The starting design is a nanobody (VHH) against the NET domain of Arabidopsis thaliana transcription factor GTE9. It lies across a target helix and alongside a target strand.

Target sequence: ENVVDPAKRVMTDEDRLKLGKDLESLTEFPAQLINFLRDHNSNEGGIGDDEIEIDINDLSDHALFQLRDLLDEHLREIQNKK

Starting design: QLQLVESGGGLVQPGGSLRLSCAASGFTLSNYGMAWVRQPHGKGLEYIATIYGKRNIKWYSDSVKGRFTISRDNAKNTLYLQMNSLKPEDTAMYYCAKTNDESDDPFSIDYKGQGTQVTVSS

Modelled complex:
């Protein structure tokens, strides 16, 4: 059973880099992920296709946890493919 | 066969700028995670910036974010580090590195170049 640590709500540099590697592993980004990145990144230039440039440091820890959750949900959907 | 050759280091005054280059050969740079790491004299390696794969997913350490920019030119198979607002504490040997994409450790290094010296004199 996981013990809740106050520091667990902070995304560490290791966590951020793991998030980046997992994002890179996707063959394509689903629309939900693209929309999330557009909403939380720079203005509308250059986002919305398979070549998306992402600066993880521009996202807050809150946004990074939301991104982690979206990514994990999507990875589960890929594993459960129909 | 893999080769990483860093260049662009030198002596610069505080507040100045430098652009480091890393020419890659033997592999396609955009297919792998790439990083800049640095080593101040007599100290350990510090990971300062990473760029992942075809999507240019970027990360910076707190020590350099806002001042340094990692980028690449896929046509030239070359990685760059733009360094602005340089400080004496940025003085170090700077290395271009290919990350180990098979490792669960996001800081793992598969191959590292010979380095280029950056000296910020106060």
């Amino acid at each position: 059973e996981n013990v809740v640590d106050p520091a667990k709500r902070v995304m560490t540099d290791e966590d951020r880099l793991k998030l980046g590697k997992d994002l890179e592993s996707l063959t394509e980004f689903p629309a939900q992920l693209i929309n999330f990145l557009r909403d939380h990144n720079s203005n509308e230039g250059g986002i919305g296709d398979d070549e998306i440039e992402i600066d993880i440091n521009d996202l807050s820890d809150h946004a990074l946890f939301q991104l982690r959750d979206l990514l994990d949900e999507h990875l589960r959907e890929i594993q459960n493919k129909k | 066969q893999l080769q990483l050759v860093e260049s662009g280091g030198g002596l610069v005054q505080p507040g100045g700028s430098l652009r480091l280059s890393c020419a890659a050969s033997g592999f396609t740079l955009s297919n792998y995670g790439m990083a800049w790491v640095r080593q101040p004299h007599g100290k350990g390696l510090e990971y300062i910036a990473t760029i992942y794969g075809k999507r240019n997913i970027k990360w910076y350490s707190d020590s350099v974010k806002g001042r340094f920019t990692i980028s690449r030119d896929n046509a030239k198979n070359t990685l760059y580090l733009q360094m602005n607002s340089l400080k004496p504490e940025d003085t170090a040997m700077y290395y271009c590195a290919k990350t180990n994409d098979e490792s669960d450790d996001p800081f793992s290094i598969d191959y590292k170049g010979q380095g280029t010296q950056v000296t910020v004199s106060s």

Numbering is sequential along each chain, not by an antibody scheme. Binder Tyr52, Trp59, Pro106 and Phe107 cover the target helix from Asp13 to Glu24, while binder Arg55 reaches the following loop. Binder Asn56 and Lys58 pair backbone to backbone with target Ile54, and Lys58 also with Ile56. All structures and binding effects here come from computation rather than measurement. Each mutant is compared with the best design so far, called the template.

## Mutant 1

What do G33A, N56G and K58T do to binding?

Prediction: Very little, so the template stays. Binder Gly33 has no steady target contact, and Asn56 and Lys58 form their hydrogen bonds through backbone atoms, which other residues could also supply. The mutant cannot be placed reliably, however, so whether those bonds survive is unknown.

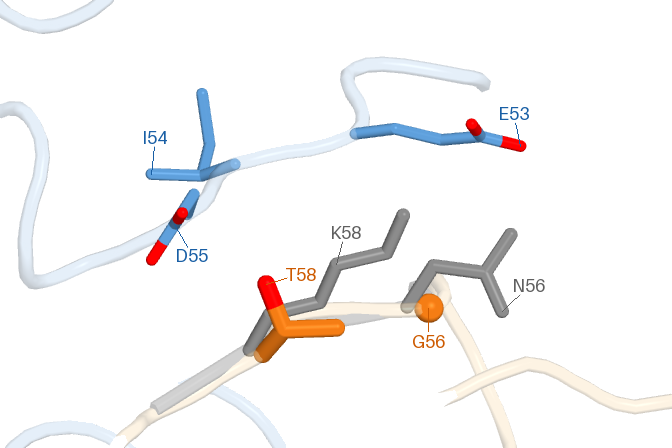
K58T and N56G, with old side chains in gray, new ones in orange, and target Glu53, Ile54 and Asp55 in blue. The close-ups each come from a single predicted structure, whose polar contacts are dashed; the text goes by what most predictions agree on, which may be fewer bonds.

## Mutant 2

Should I worry that Y52M, K58H and W59H might harm binding?

Prediction: No, they seem to leave it alone, and the template stays. Binder Met52 loses tyrosine's hydrogen bond to target Leu17 and its contact with Glu24. Binder His58 keeps the backbone pairing, while His59 adds a hydrogen bond to target Asp13. Gains and losses may cancel.

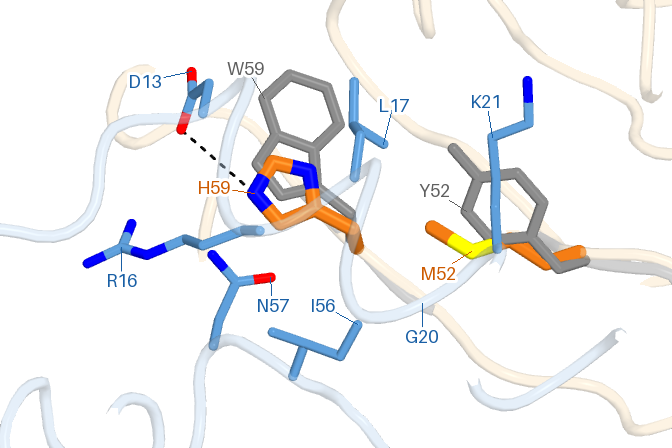
W59H and Y52M near target Asp13, Arg16, Leu17 and Lys21.

## Mutant 3

Would the nanobody bind better or worse after Y52F, G53L and K54N?

Prediction: Worse, so the changes are dropped. In the template, all three positions lie by target Glu24, with Gly53 only grazing it. Leucine might crowd this spot, but there is no dependable model of the mutant complex to show it.

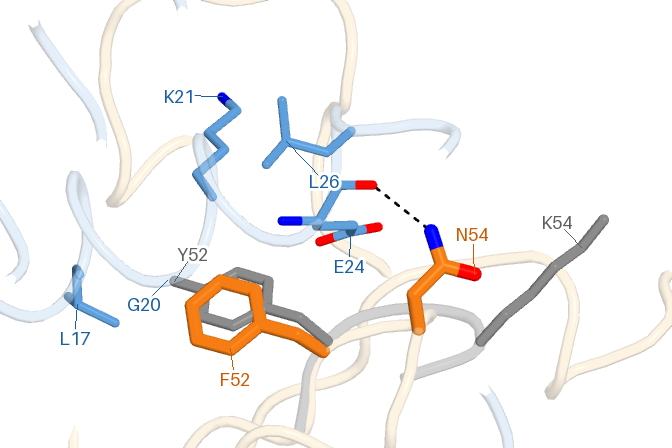
Y52F and K54N near target Leu17, Lys21, Glu24 and Leu26.

## Mutant 4

Would a mutant with Y52F, G53A and K58T bind less well than the template?

Prediction: No, about as well, and the template stays. Binder Phe52 covers the same helix residues as tyrosine without the hydrogen bond to target Leu17, suggesting that the hydroxyl is dispensable. Binder Ala53 hardly meets the target, and Thr58 keeps the pairing while adding a bond to the backbone of target Ile54.

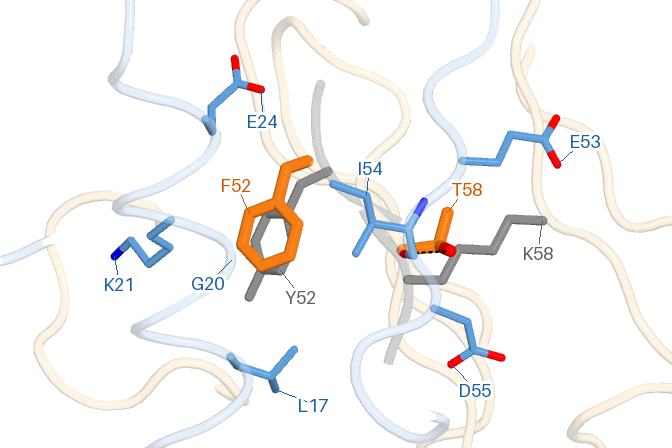
Y52F and K58T near target Leu17, Glu24, Ile54 and Asp55.

## Mutant 5

What effect do Y52F, R55Y and P106V have on binding?

Prediction: It becomes much stronger, and this mutant is the new template. Binder Arg55 bonds to the backbone of target Leu26 and Thr27 and rests against Phe29. Tyr55 keeps all of this and adds contacts with target Leu23, Glu24, Leu26 and Ile52. A ring with a polar tip plausibly suits this mix of greasy side chains and exposed backbone. Binder Phe52 and Val106 touch the same residues as their predecessors, although either could share the credit.

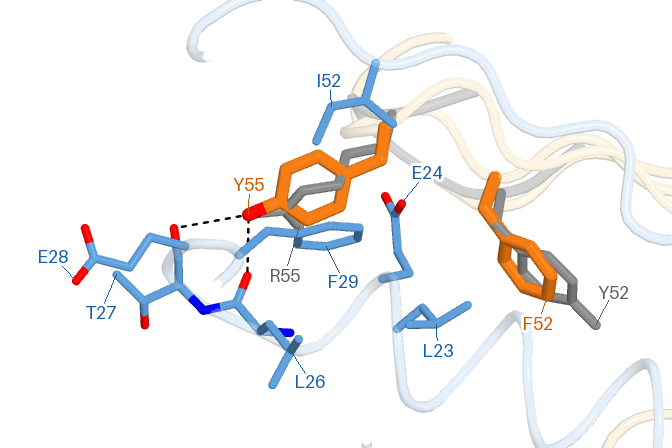
R55Y and Y52F near target Leu23, Glu24, Leu26, Phe29 and Ile52.

## Mutant 6

Is there reason to fear for binding with F52H, Y55L and N100W?

Prediction: Yes, it should worsen greatly, so the template stays. Binder position 52 becomes more polar, 55 loses its ring and hydroxyl, and 100, which only brushes target Lys21, becomes bulky. Any of these could hurt, and the mutant's placement is too uncertain to say which.

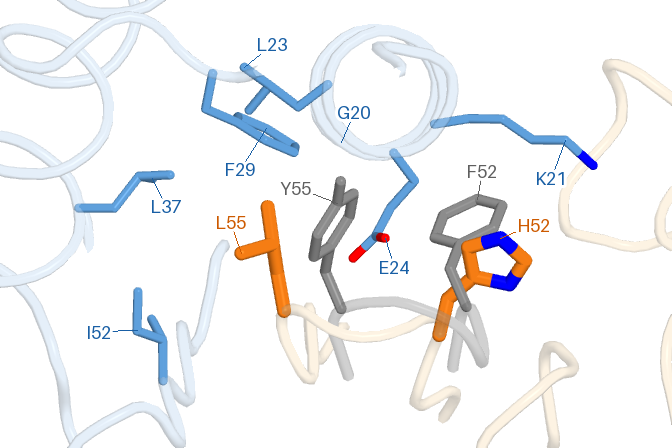
Y55L and F52H near target Lys21, Glu24, Phe29 and Ile52.

## Mutant 7

Is binding better or worse after K54R, Y55F and V106P?

Prediction: Worse, and none is kept. Binder Phe55 loses tyrosine's bonds to target Leu26 and Thr27 and shifts toward Ile34, Leu37 and Asp49, suggesting that the hydroxyl holds the ring by the loop. Binder Arg54 also loses contact with target Glu24, and Pro106 with target Lys18.

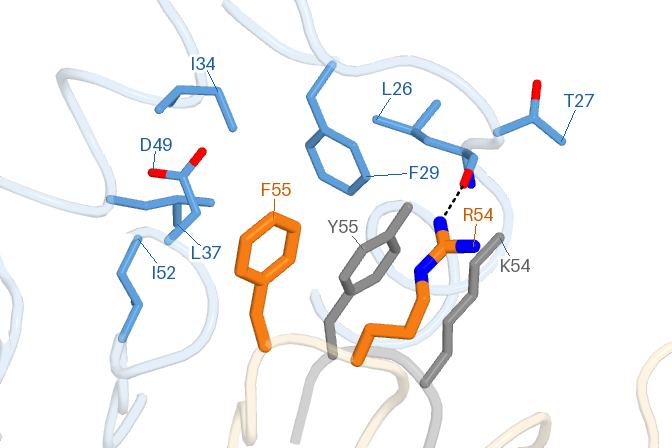
Y55F and K54R near target Leu26, Phe29, Ile34 and Leu37.

## Mutant 8

Would the K58T and W59T mutant hold the target less well than the template does?

Prediction: No, it binds better and becomes the template. Binder Thr58 gives up lysine's salt bridge with target Glu53 but adds a bond to the Ile54 backbone. Where binder Trp59 lies over target Asp13, Arg16 and Leu17, Thr59 touches Leu17 and Ile56 and hydrogen-bonds to Asn57. Threonine favors extended backbones, which may help here. K58T also appears in the neutral fourth mutant, hinting that W59T matters more.

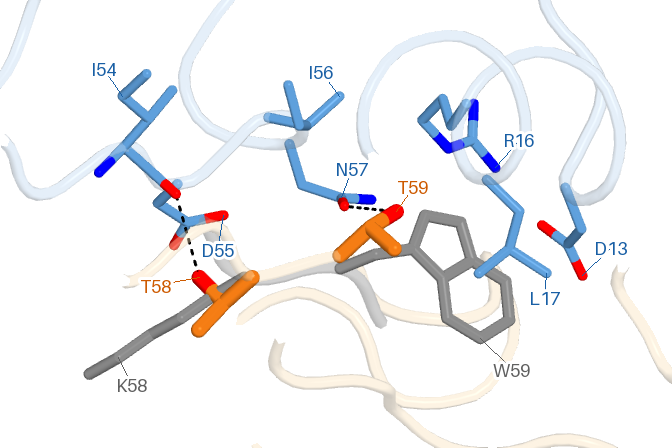
K58T and W59T near target Leu17, Ile54, Ile56 and Asn57.

## Mutant 9

Should I be concerned about binding with K54N, I57H and T58L?

Prediction: Yes, it is expected to fall sharply, and the template stays. Binder Ile57 sits against target Leu23, Ile54 and Ile56, a hydrophobic patch that probably suits polar histidine poorly. Leucine at binder position 58 also lacks threonine's hydroxyl. No trustworthy arrangement emerges for the mutant, so these explanations are tentative.

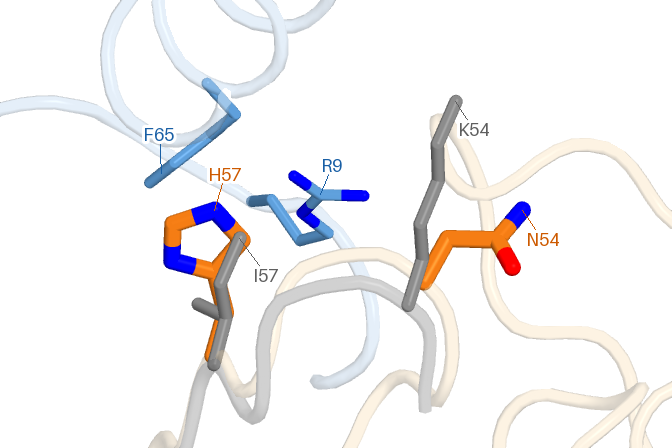
I57H and K54N, with the old binder overlaid on the new pose, near target Arg9 and Phe65.

## Mutant 10

How do Y55R and N56G affect binding?

Prediction: It weakens, so both are discarded. Binder Arg55 still bonds to the target loop but loses tyrosine's packing against Leu26 and its bond to Glu28. Binder Gly56 loses asparagine's contact with target Glu53 and its pairing with Ile54. Either change could be responsible.

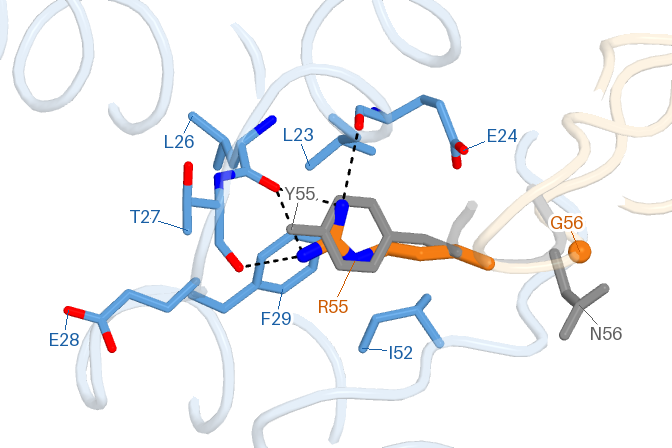
Y55R and N56G near target Leu26, Glu28, Phe29 and Ile52.

## Mutant 11

After L29F, G33S and D101Q, would the nanobody bind better or worse?

Prediction: Better, and all three enter the template. Binder positions 29 and 33 make no lasting target contact before or after, and Gln101 keeps aspartate's backbone bond to target Lys21. The contacts do not explain the gain.

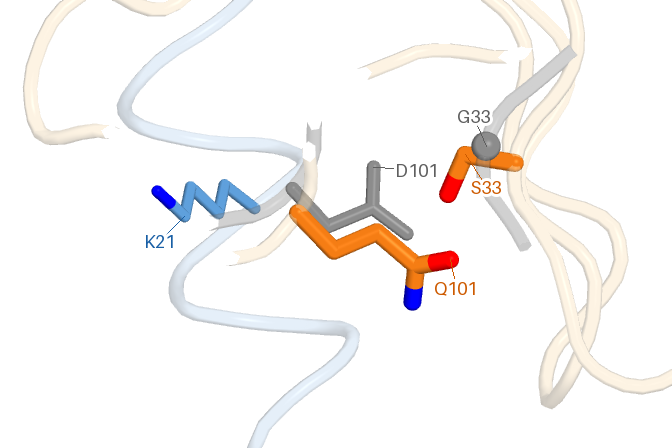
D101Q and G33S with target Lys21.

## Mutant 12

Does a mutant carrying N31D and T59W bind less well than the template?

Prediction: Yes, less well, so it is set aside. Binder Trp59 returns to the helix, giving up threonine's contacts with target Ile56 and Asn57, while binder Tyr47 loses target Asp13 and Leu17. The large ring may keep its neighbors from settling. Binder position 31 stays out of steady contact, though its new charge could contribute.

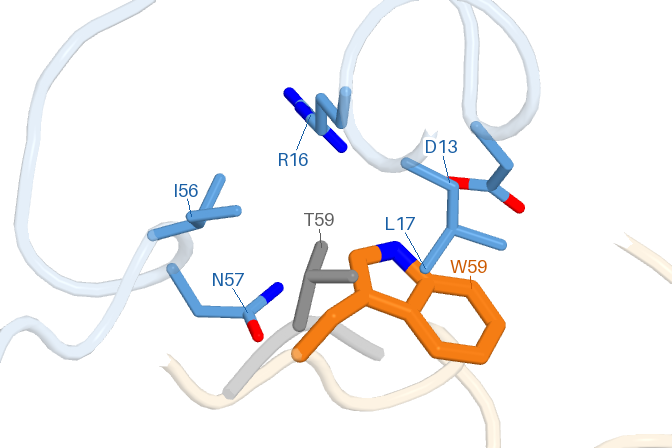
T59W near target Asp13, Arg16, Leu17, Ile56 and Asn57.

## Mutant 13

What happens to binding with Y55R, N56L and T59W?

Prediction: It becomes much weaker, and the template stays. Binder Leu56 gains backbone pairing with target Ile52 and Ile54. That apparently cannot offset the losses, as binder position 55 stops packing against target Leu26 and position 59 lets go of target Ile56 and Asn57.

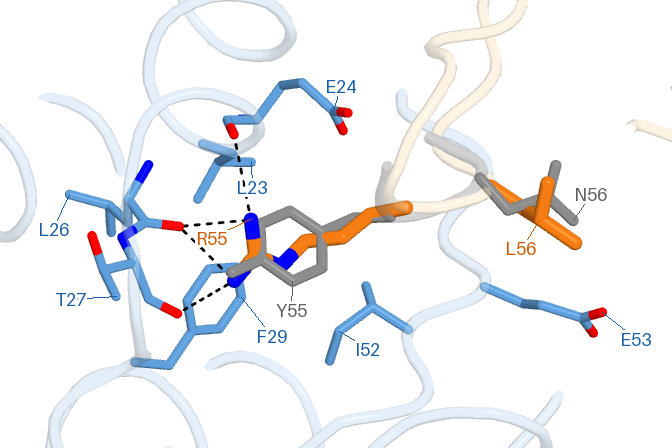
Y55R and N56L near target Leu26, Phe29, Ile52 and Glu53.

## Mutant 14

Need I worry about binding after Y55R, T59W and V106P?

Prediction: Yes, it should be far weaker, so none carries forward. Binder Arg55 gains a salt bridge with target Asp50 but loses Glu24, Thr27 and Ile52. Binder Trp59 again forfeits target Ile56 and Asn57. Binder Pro106 meets the same helix residues as valine, so the contacts point more toward the other two changes.

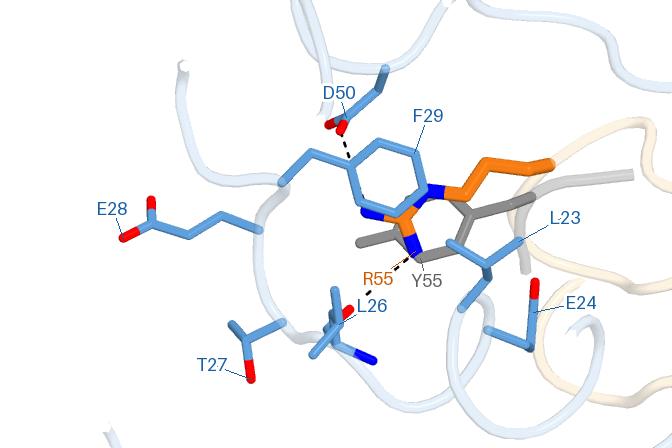
Y55R near target Glu24, Leu26, Phe29 and Asp50.

## Mutant 15

Does the nanobody bind better or worse with F52Y and Y55R?

Prediction: Much worse, and the template stays. Binder Tyr52 adds bonds to the backbone of target Leu17 and Lys21, and Arg55 to that of target Leu23 and Glu24. Yet binder position 55 no longer packs against target Glu24 and Leu26, and binder Gly53 and Lys54 each lose a bond. The new hydrogen bonds seem a poor substitute for a close fit.

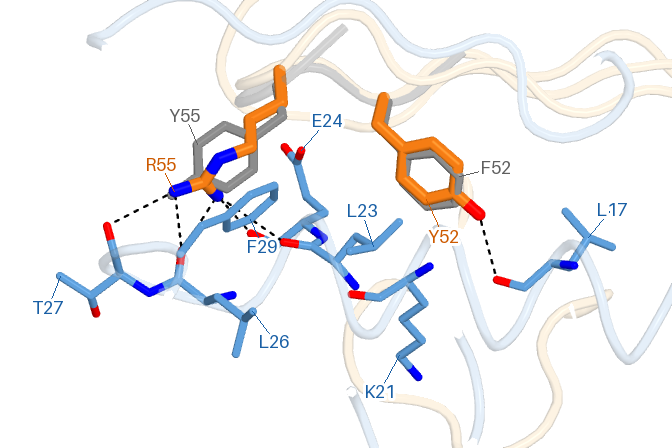
Y55R and F52Y near target Leu17, Lys21, Glu24 and Leu26.

## Mutant 16

Would the K54Y, Y55I and V106R mutant bind less well than the template?

Prediction: Yes, far less well, so it is dropped. Binder Ile55 cannot make tyrosine's side-chain bonds to the loop, and Arg106 puts a long, positive side chain where valine nestles against target Glu14, Leu17 and Lys18. Both are only possible causes, since the mutant's position on the target is unresolved.

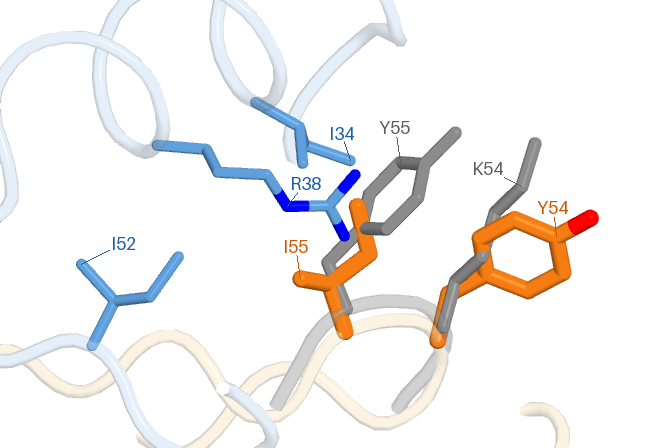
Y55I and K54Y, with the old binder overlaid on the new pose, near target Ile34, Arg38 and Ile52.

## What this target wants

The best design is mutant 11, which carries L29F, G33S, Y52F, R55Y, K58T, W59T, D101Q and P106V. It is predicted to bind far better than the start, with moderate confidence in the modelled interface.

Final design: QLQLVESGGGLVQPGGSLRLSCAASGFTFSNYSMAWVRQPHGKGLEYIATIFGKYNITTYSDSVKGRFTISRDNAKNTLYLQMNSLKPEDTAMYYCAKTNQESDDVFSIDYKGQGTQVTVSS

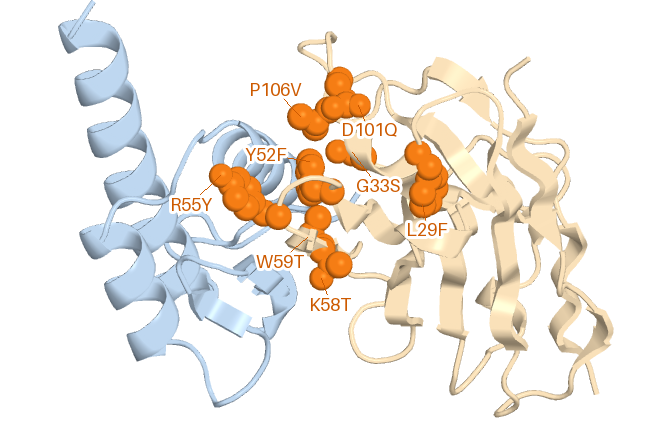
The final complex, with the target pale blue, the binder pale orange and side chains that differ from the start as orange spheres.

At the target loop, the predictions favor tyrosine at binder position 55, with a ring to meet target Leu26, Phe29 and Ile52 and a hydroxyl to bond with the backbone. Along the strand, they favor hydrophobic binder Ile57 against target Leu23, Ile54 and Ile56, backbone pairing from binder Thr58, and a small, polar Thr59 that reaches target Asn57. Over the helix, they favor nonpolar cover from binder Phe52, Val106 and Phe107.

They argue against replacing binder Tyr55, even with phenylalanine or arginine, and against restoring bulky Trp59. More tentatively, they disfavor leucine at 53, histidine at 57, arginine at 106 and the loss of Lys54. Every mutant combines changes, so these preferences for single positions remain inferences.